Engineer: The target is quinol monooxygenase YgiN from Eubacteriales.

Target sequence: MIKVVAHNFVRDGCLSEFLAVVKTLVEETNSLDPGCLSYAMYQDLSDPLRVTCIEEWASEETMNSHLKSAHFRKSVEDLLPYCAKPTEASLYKKLF

Starting nanobody, numbered sequentially: QVQLVESGGGLVQAGGSLRLSCAASESIDDFIFIGWFRQAPGPEREFVATIFLESGRTYYRNSVKGRFTISRDNAKNTVYLQMNNMKPEDTAVYYCAALSYRMTSKNPRLSYWGQGTQVTVSS

The predicted pose of the binder on its target:
Amino acid sequence: MIKVVAHNFVRDGCLSEFLAVVKTLVEETNSLDPGCLSYAMYQDLSDPLRVTCIEEWASEETMNSHLKSAHFRKSVEDLLPYCAKPTEASLYKKLF
Amino acid sequence: QVQLVESGGGLVQAGGSLRLSCAASESIDDFIFIGWFRQAPGPEREFVATIFLESGRTYYRNSVKGRFTISRDNAKNTVYLQMNNMKPEDTAVYYCAALSYRMTSKNPRLSYWGQGTQVTVSS
Repeated sequence: MIKVVAHNFVRDGCLSEFLAVVKTLVEETNSLDPGCLSYAMYQDLSDPLRVTCIEEWASEETMNSHLKSAHFRKSVEDLLPYCAKPTEASLYKKLF
Repeated sequence: QVQLVESGGGLVQAGGSLRLSCAASESIDDFIFIGWFRQAPGPEREFVATIFLESGRTYYRNSVKGRFTISRDNAKNTVYLQMNNMKPEDTAVYYCAALSYRMTSKNPRLSYWGQGTQVTVSS
């Protein structure tokens, strides 16, 4: 099991457009990607332009298949004009 | 480990040109996109230009369209930003950034940044 924390940095004035694209991404990821155990978007309580995806994948292999999927790649292209900078994501293994 | 190294920054007069290079330590076909962001003295980095490496599509900040061109040389694992007709407001530290197709225990990052290169446009 791999945990992913993916921080997105939304441009000022673009939040609604950003959220519309990632809502579709979340729906598609949960329905189409084998090994997706959890995939949801969260808004930072202190900065509404910081939107974080918290994910769990059965393996590195299933997570990387998601990164190569047509729906993920389309979402990255659609989101580009709404982001101040690229998504920053890290992988974790569970210790306890 | 993925590394991105920028070069080509410097001082240029208004109306002049510079070409920035971003050399990747791995094949650039392993990235979803490579692009350029900049940070002026002030609060935030801003998008400048990107190239999506599978489709070849390019995207530009409106203020640089027609003046800047992003391109690639796959044989050299390098992405270029040609900056023409430069203006004082283009003065910034320019960062190369990439979004990876692949995250592993050895390369556990989705995105990578270079160290930045200073570009200064005198009036």

All structures and binding outcomes here are computed predictions, not measurements.

By your best estimate, does F33Y strengthen, weaken or preserve binding?

Analyst: Strengthens it, by this estimate. In CDR1, phenylalanine rests against the target's V76 and P86. Tyrosine keeps both and reaches L80, probably covering that hydrophobic patch more fully, though the binder's M103 loses target S90. Y33 joins the parent sequence.

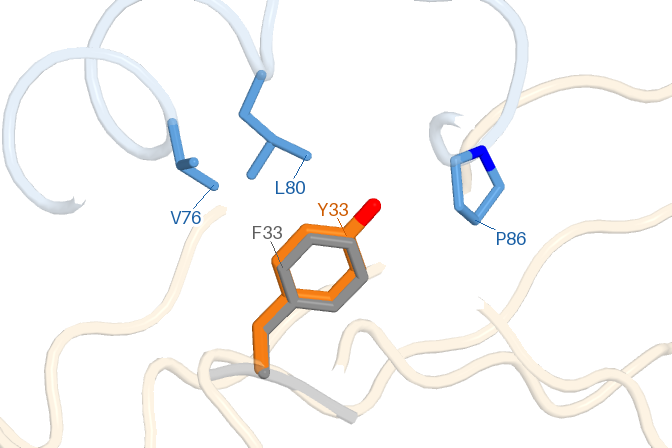
F33Y with target V76, L80 and P86; close-ups show old side chains gray, new ones orange and target residues blue. These views use one predicted model apiece and draw its polar contacts as dashes; a bond that most other predictions lack is treated as absent in the text.

Engineer: What would you expect R57M to do to binding?

Analyst: Probably weaken it. This CDR2 arginine forms a salt bridge with target E77, which uncharged methionine only grazes. The binder's M103 regains target S90, apparently too little compensation. R57 stays.

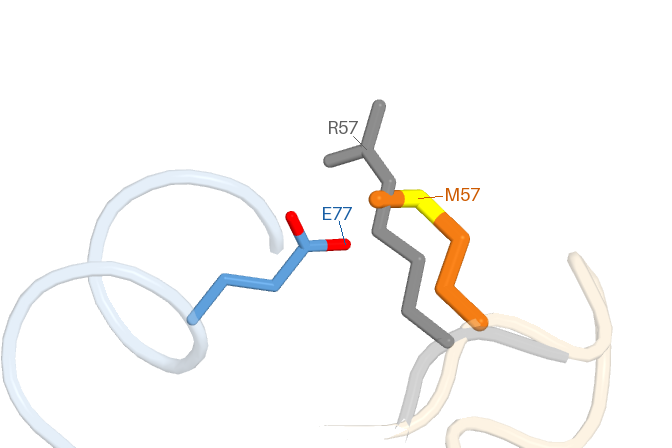
R57M with target E77.

Engineer: How would D29S change engagement with the target?

Analyst: Predicted engagement is about the same. Neither side chain makes a lasting target contact from this CDR1 position, which may be why the charge is dispensable. The parent sequence keeps D29.

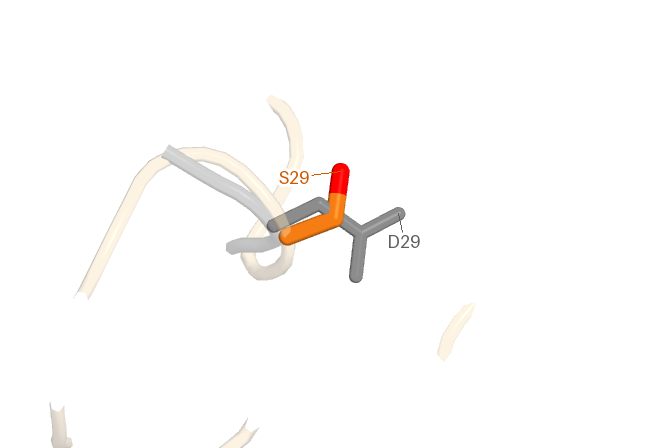
D29S, with no target residue close enough to draw.

Engineer: With Y33S and R102L, does the binder become less sticky?

Analyst: Yes, far less, as modelled. Serine loses the ring's contacts with target V76, L80 and P86. In CDR3, leucine removes a positive charge near target K68 and meets N64. I suspect the missing ring, but this mutant cannot separate the edits. Neither is kept.

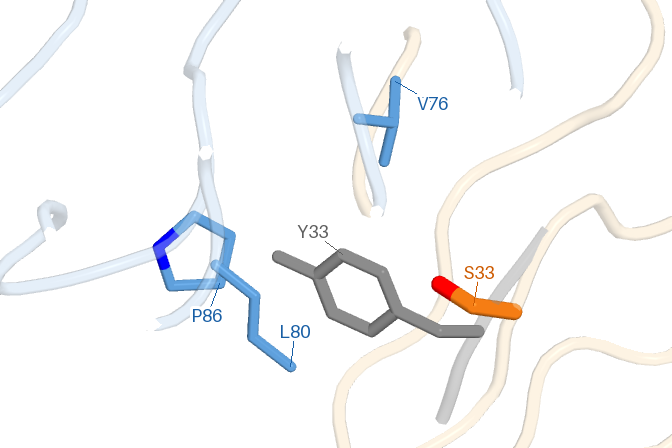
Y33S with target V76, L80 and P86.

Engineer: What do M103K and S111L do to the strength of the complex?

Analyst: They greatly weaken it in the prediction, leaving no reliable binding position. In the parent's CDR3, M103 lies against target L67, A89 and L91, with a backbone hydrogen bond to N64, while S111 hydrogen-bonds to target T87's backbone. Lysine brings charge to a greasy site and leucine lacks serine's hydroxyl, so either could be responsible. Both are dropped.

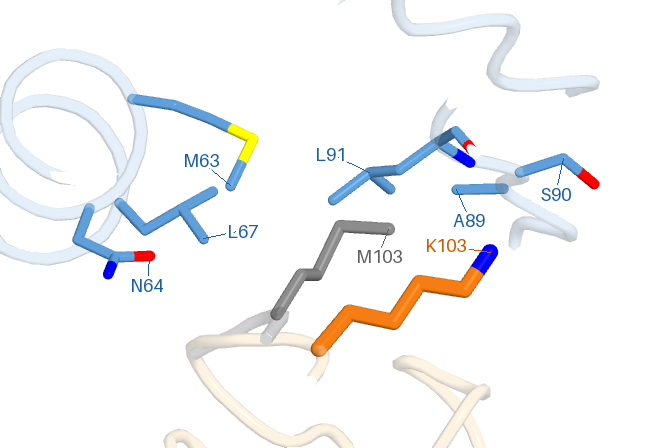
M103K with target M63, N64, L67, A89, S90 and L91.

Engineer: Does R109K strengthen, weaken or preserve binding?

Analyst: Roughly preserves it, by this estimate. Both side chains are positive and only brush target A89 from CDR3, so little seems at stake. R109 remains.

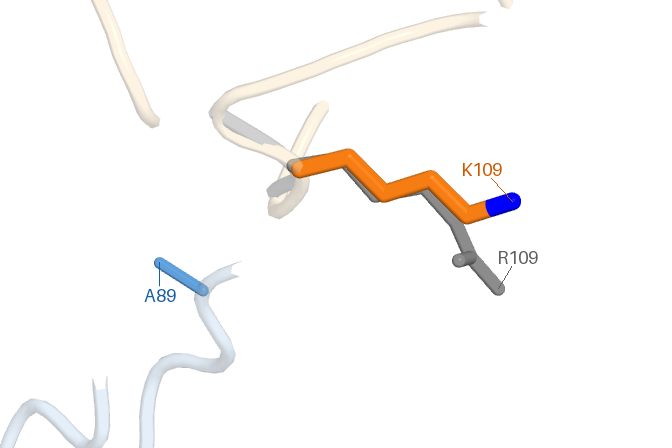
R109K with target A89.

Engineer: What do you expect from L99S?

Analyst: Probably weaker binding. This CDR3 leucine touches target V76, whereas serine makes no consistent contact. The binder's Y33 also loses target P86, and its L110 loses target L67, suggesting that leucine supports neighbouring contacts. L99 stays.

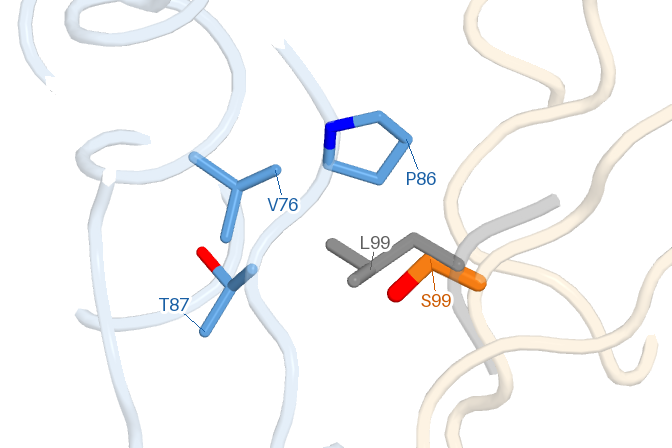
L99S with target V76, P86 and T87.

Engineer: How would T104L change engagement?

Analyst: Predicted engagement falls sharply, and the binder has no dependable placement. This CDR3 threonine only skims target E60 and N64, so its contacts don't explain the loss. Leucine might crowd that polar spot or reshape the loop. T104 is retained.

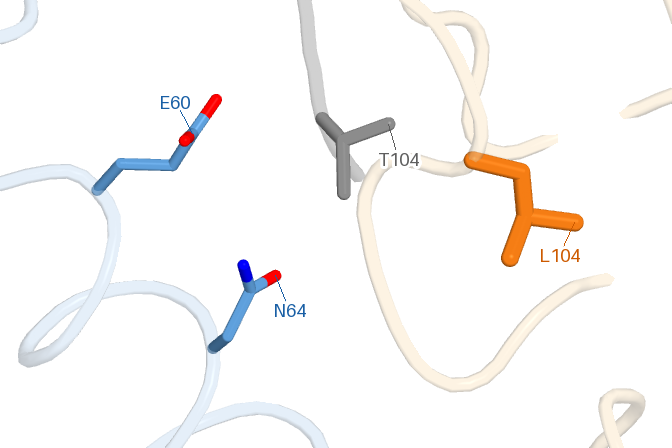
T104L laid onto the parent's pose, with target E60 and N64.

Engineer: Do R102N and M103L make the binder less sticky?

Analyst: Yes, less sticky, as modelled. Asparagine removes the like charge near target K68 but hardly reaches N64. Leucine keeps the backbone bond to target N64 and contacts with L67 and L91, trading A89 for M63. The binder's Y33 also loses target P86. Branched leucine may fit less well than flexible methionine, but either edit could be the cause. Neither is adopted.

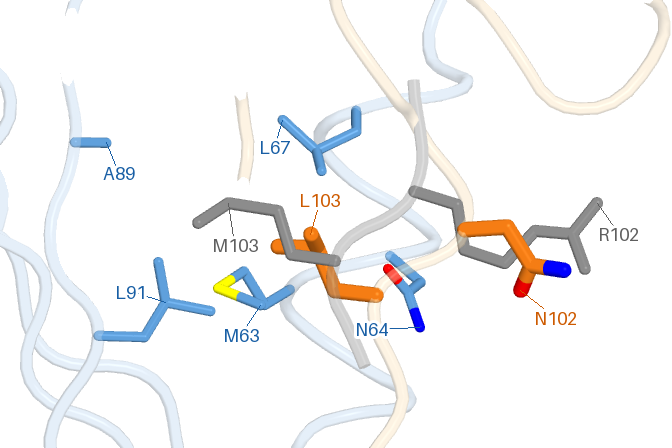
M103L and R102N with target M63, N64, L67, A89 and L91.

Engineer: What does Y33S alone do to the complex?

Analyst: It greatly weakens the predicted complex. Contacts with target V76, L80 and P86 vanish again, presumably because serine is too short to cover them. This edit could therefore account for the earlier double mutant's loss without R102L. Y33 stays.

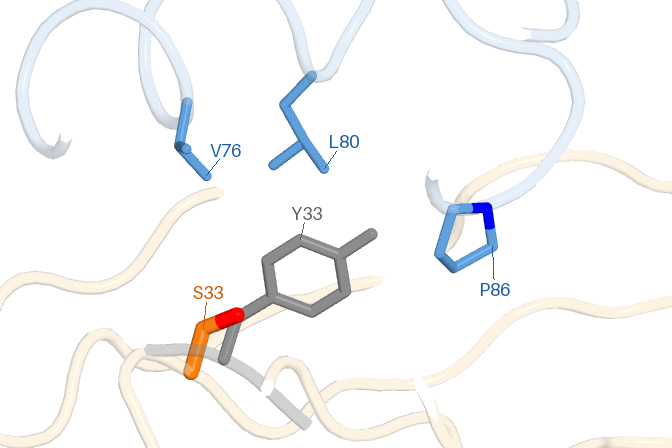
Y33S with target V76, L80 and P86.

Engineer: What is your estimate for Y33R, Y101M and L110F together?

Analyst: They strengthen binding, by this estimate. Arginine only grazes tyrosine's three partners. In CDR3, M101 keeps target K68 but releases R73, while F110 keeps target T87 and exchanges L67 and A89 for F72, pairing aromatic side chains.

Elsewhere, the binder's R61 no longer sits near the similarly charged target R11, its L99 loses target V76, and its W113 loses target K85. The aromatic pairing or reduced repulsion may help, but no edit can be singled out. All three enter the parent sequence.

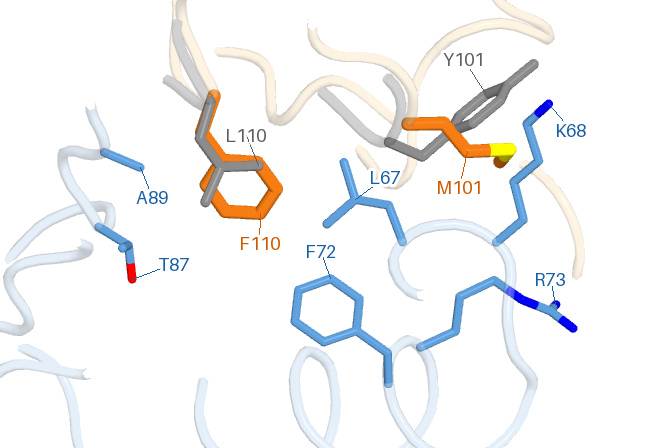
L110F and Y101M with target L67, K68, F72, R73, T87 and A89.

Engineer: What would you expect Y59L to do?

Analyst: Probably weaken binding a great deal. This CDR2 tyrosine touches target L80 and hydrogen-bonds to E77. Leucine keeps only the L80 contact, so the hydroxyl or the ring's breadth likely matters. Y59 remains.

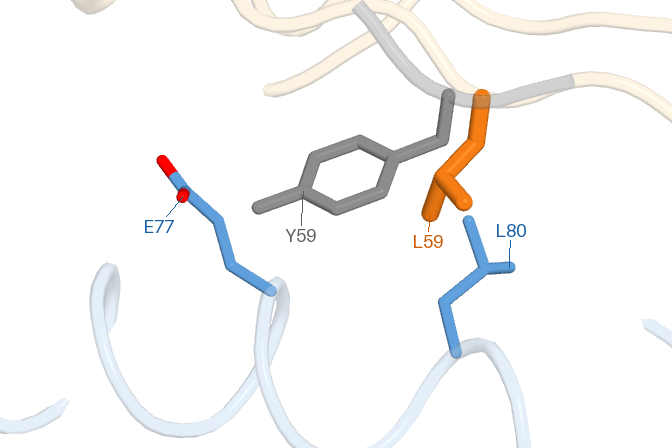
Y59L with target E77 and L80.

Engineer: How would I32A, E54L and R102G change engagement?

Analyst: They weaken predicted engagement severely, and no convincing arrangement emerges. In the parent, CDR1's I32 nestles against target F72 and V76, CDR2's E54 forms a salt bridge with target R73, and R102 sits near target K68. Less hydrophobic bulk, a missing charge pair or a floppier CDR3 could each contribute. None is kept.

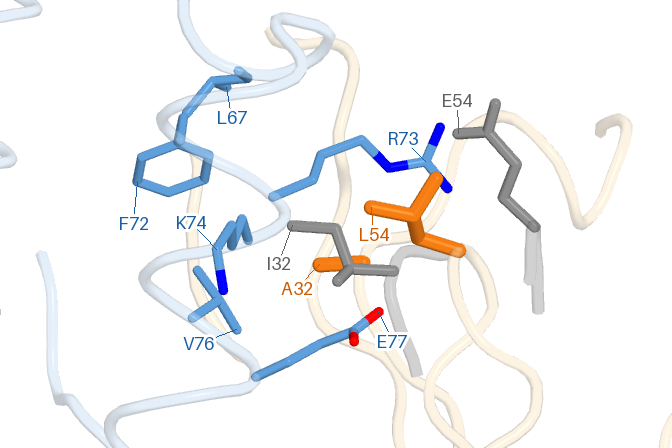
E54L and I32A with target L67, F72, R73, K74, V76 and E77.

Engineer: With M101Y, R102P and S111A, is the binder less sticky?

Analyst: Yes, far less in the prediction, which cannot place it with confidence. Tyrosine adds bulk where M101 meets target K68, proline constrains the backbone where R102 neighbours that same lysine, and alanine removes the hydroxyl from S111, the hydrogen-bond partner of target T87. Their effects cannot be separated, and the parent sequence stands.

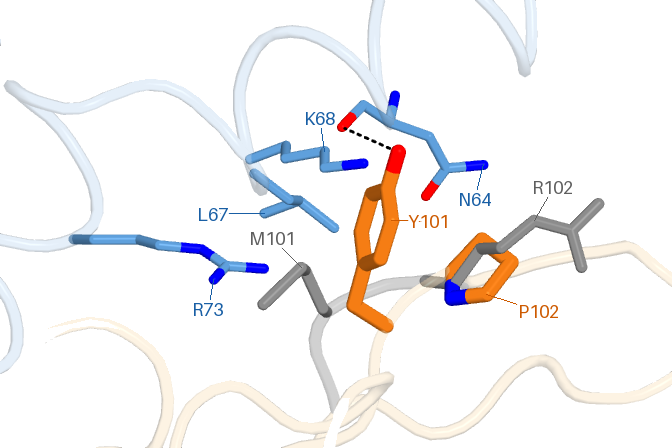
M101Y and R102P with target N64, L67, K68 and R73.

Engineer: What do R33Y and M101A do to the complex?

Analyst: They strengthen it, as computed. Tyrosine settles against target V76 and L80, which arginine only brushed. Alanine gives up methionine's hold on target K68, lightly touching it along with N64, L67 and R73. The binder's F110 gains target A89, while its Y59 loses the hydrogen bond to target E77. The restored ring and reduced bulk could both help, and both are carried forward.

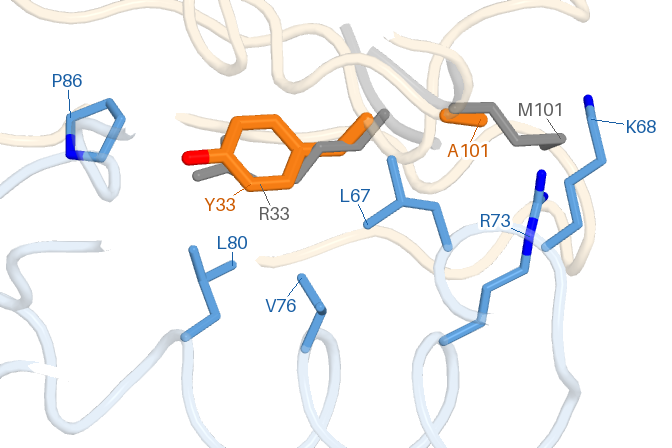
M101A and R33Y with target L67, K68, R73, V76, L80 and P86.

Engineer: Does A101Y strengthen, weaken or preserve binding?

Analyst: Weakens it greatly, by this estimate. Tyrosine replaces alanine's light touches with firmer contact against target L67 and K68. The binder's W113 regains target K85, and its Y59 takes over from S55 in hydrogen-bonding to target E77. These contacts don't explain the drop, though the ring may strain CDR3's fit. A101 stays.

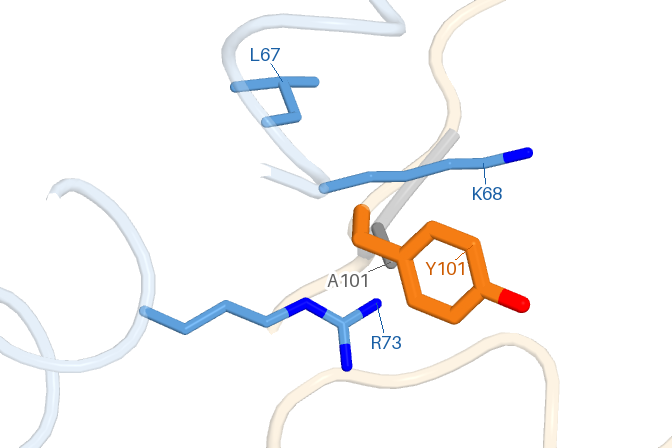
A101Y with target L67, K68 and R73.

Engineer: Which design is best overall?

Analyst: The one carrying F33Y, Y101A and L110F. It has a confidently modelled interface and is predicted to bind far better than the start.

Final sequence: QVQLVESGGGLVQAGGSLRLSCAASESIDDFIYIGWFRQAPGPEREFVATIFLESGRTYYRNSVKGRFTISRDNAKNTVYLQMNNMKPEDTAVYYCAALSARMTSKNPRFSYWGQGTQVTVSS

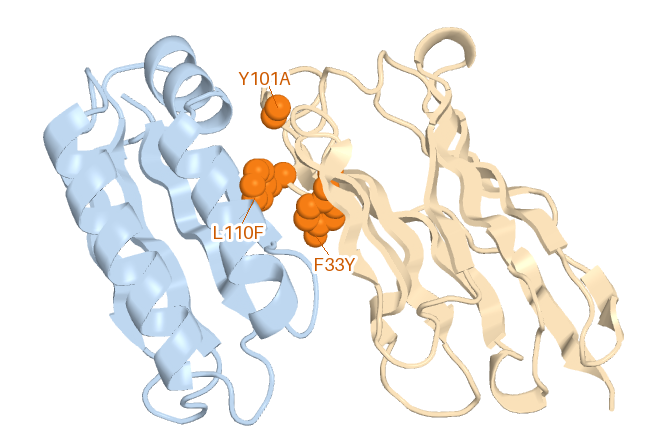
The final complex, with the target pale blue, the binder pale orange and side chains differing from the start as orange spheres.

Engineer: What does this target want from a binder?

Analyst: The predictions favor hydrophobic coverage of target V76 and L80, with tyrosines at binder positions 33 and 59. The binder's I32, F47 and F52 also cover this patch, though none was changed alone. Beside it, they favor positive R57 against target E77, while the binder's E54 pairs with target R73.

In CDR3, they favor leucine at 99, threonine at 104 and, in the final setting, alanine over tyrosine at 101. With less direct evidence, they support hydrophobic M103 against target L67 and L91, aromatic F110 against target F72, and S111's hydroxyl at target T87's backbone.

Binder positions 29 and 109 tolerate the mild swaps tried. The changes to avoid, on these predictions, are serine at 33 or 99, leucine at 59 or 104, loss of the charge at 57, and tyrosine at 101.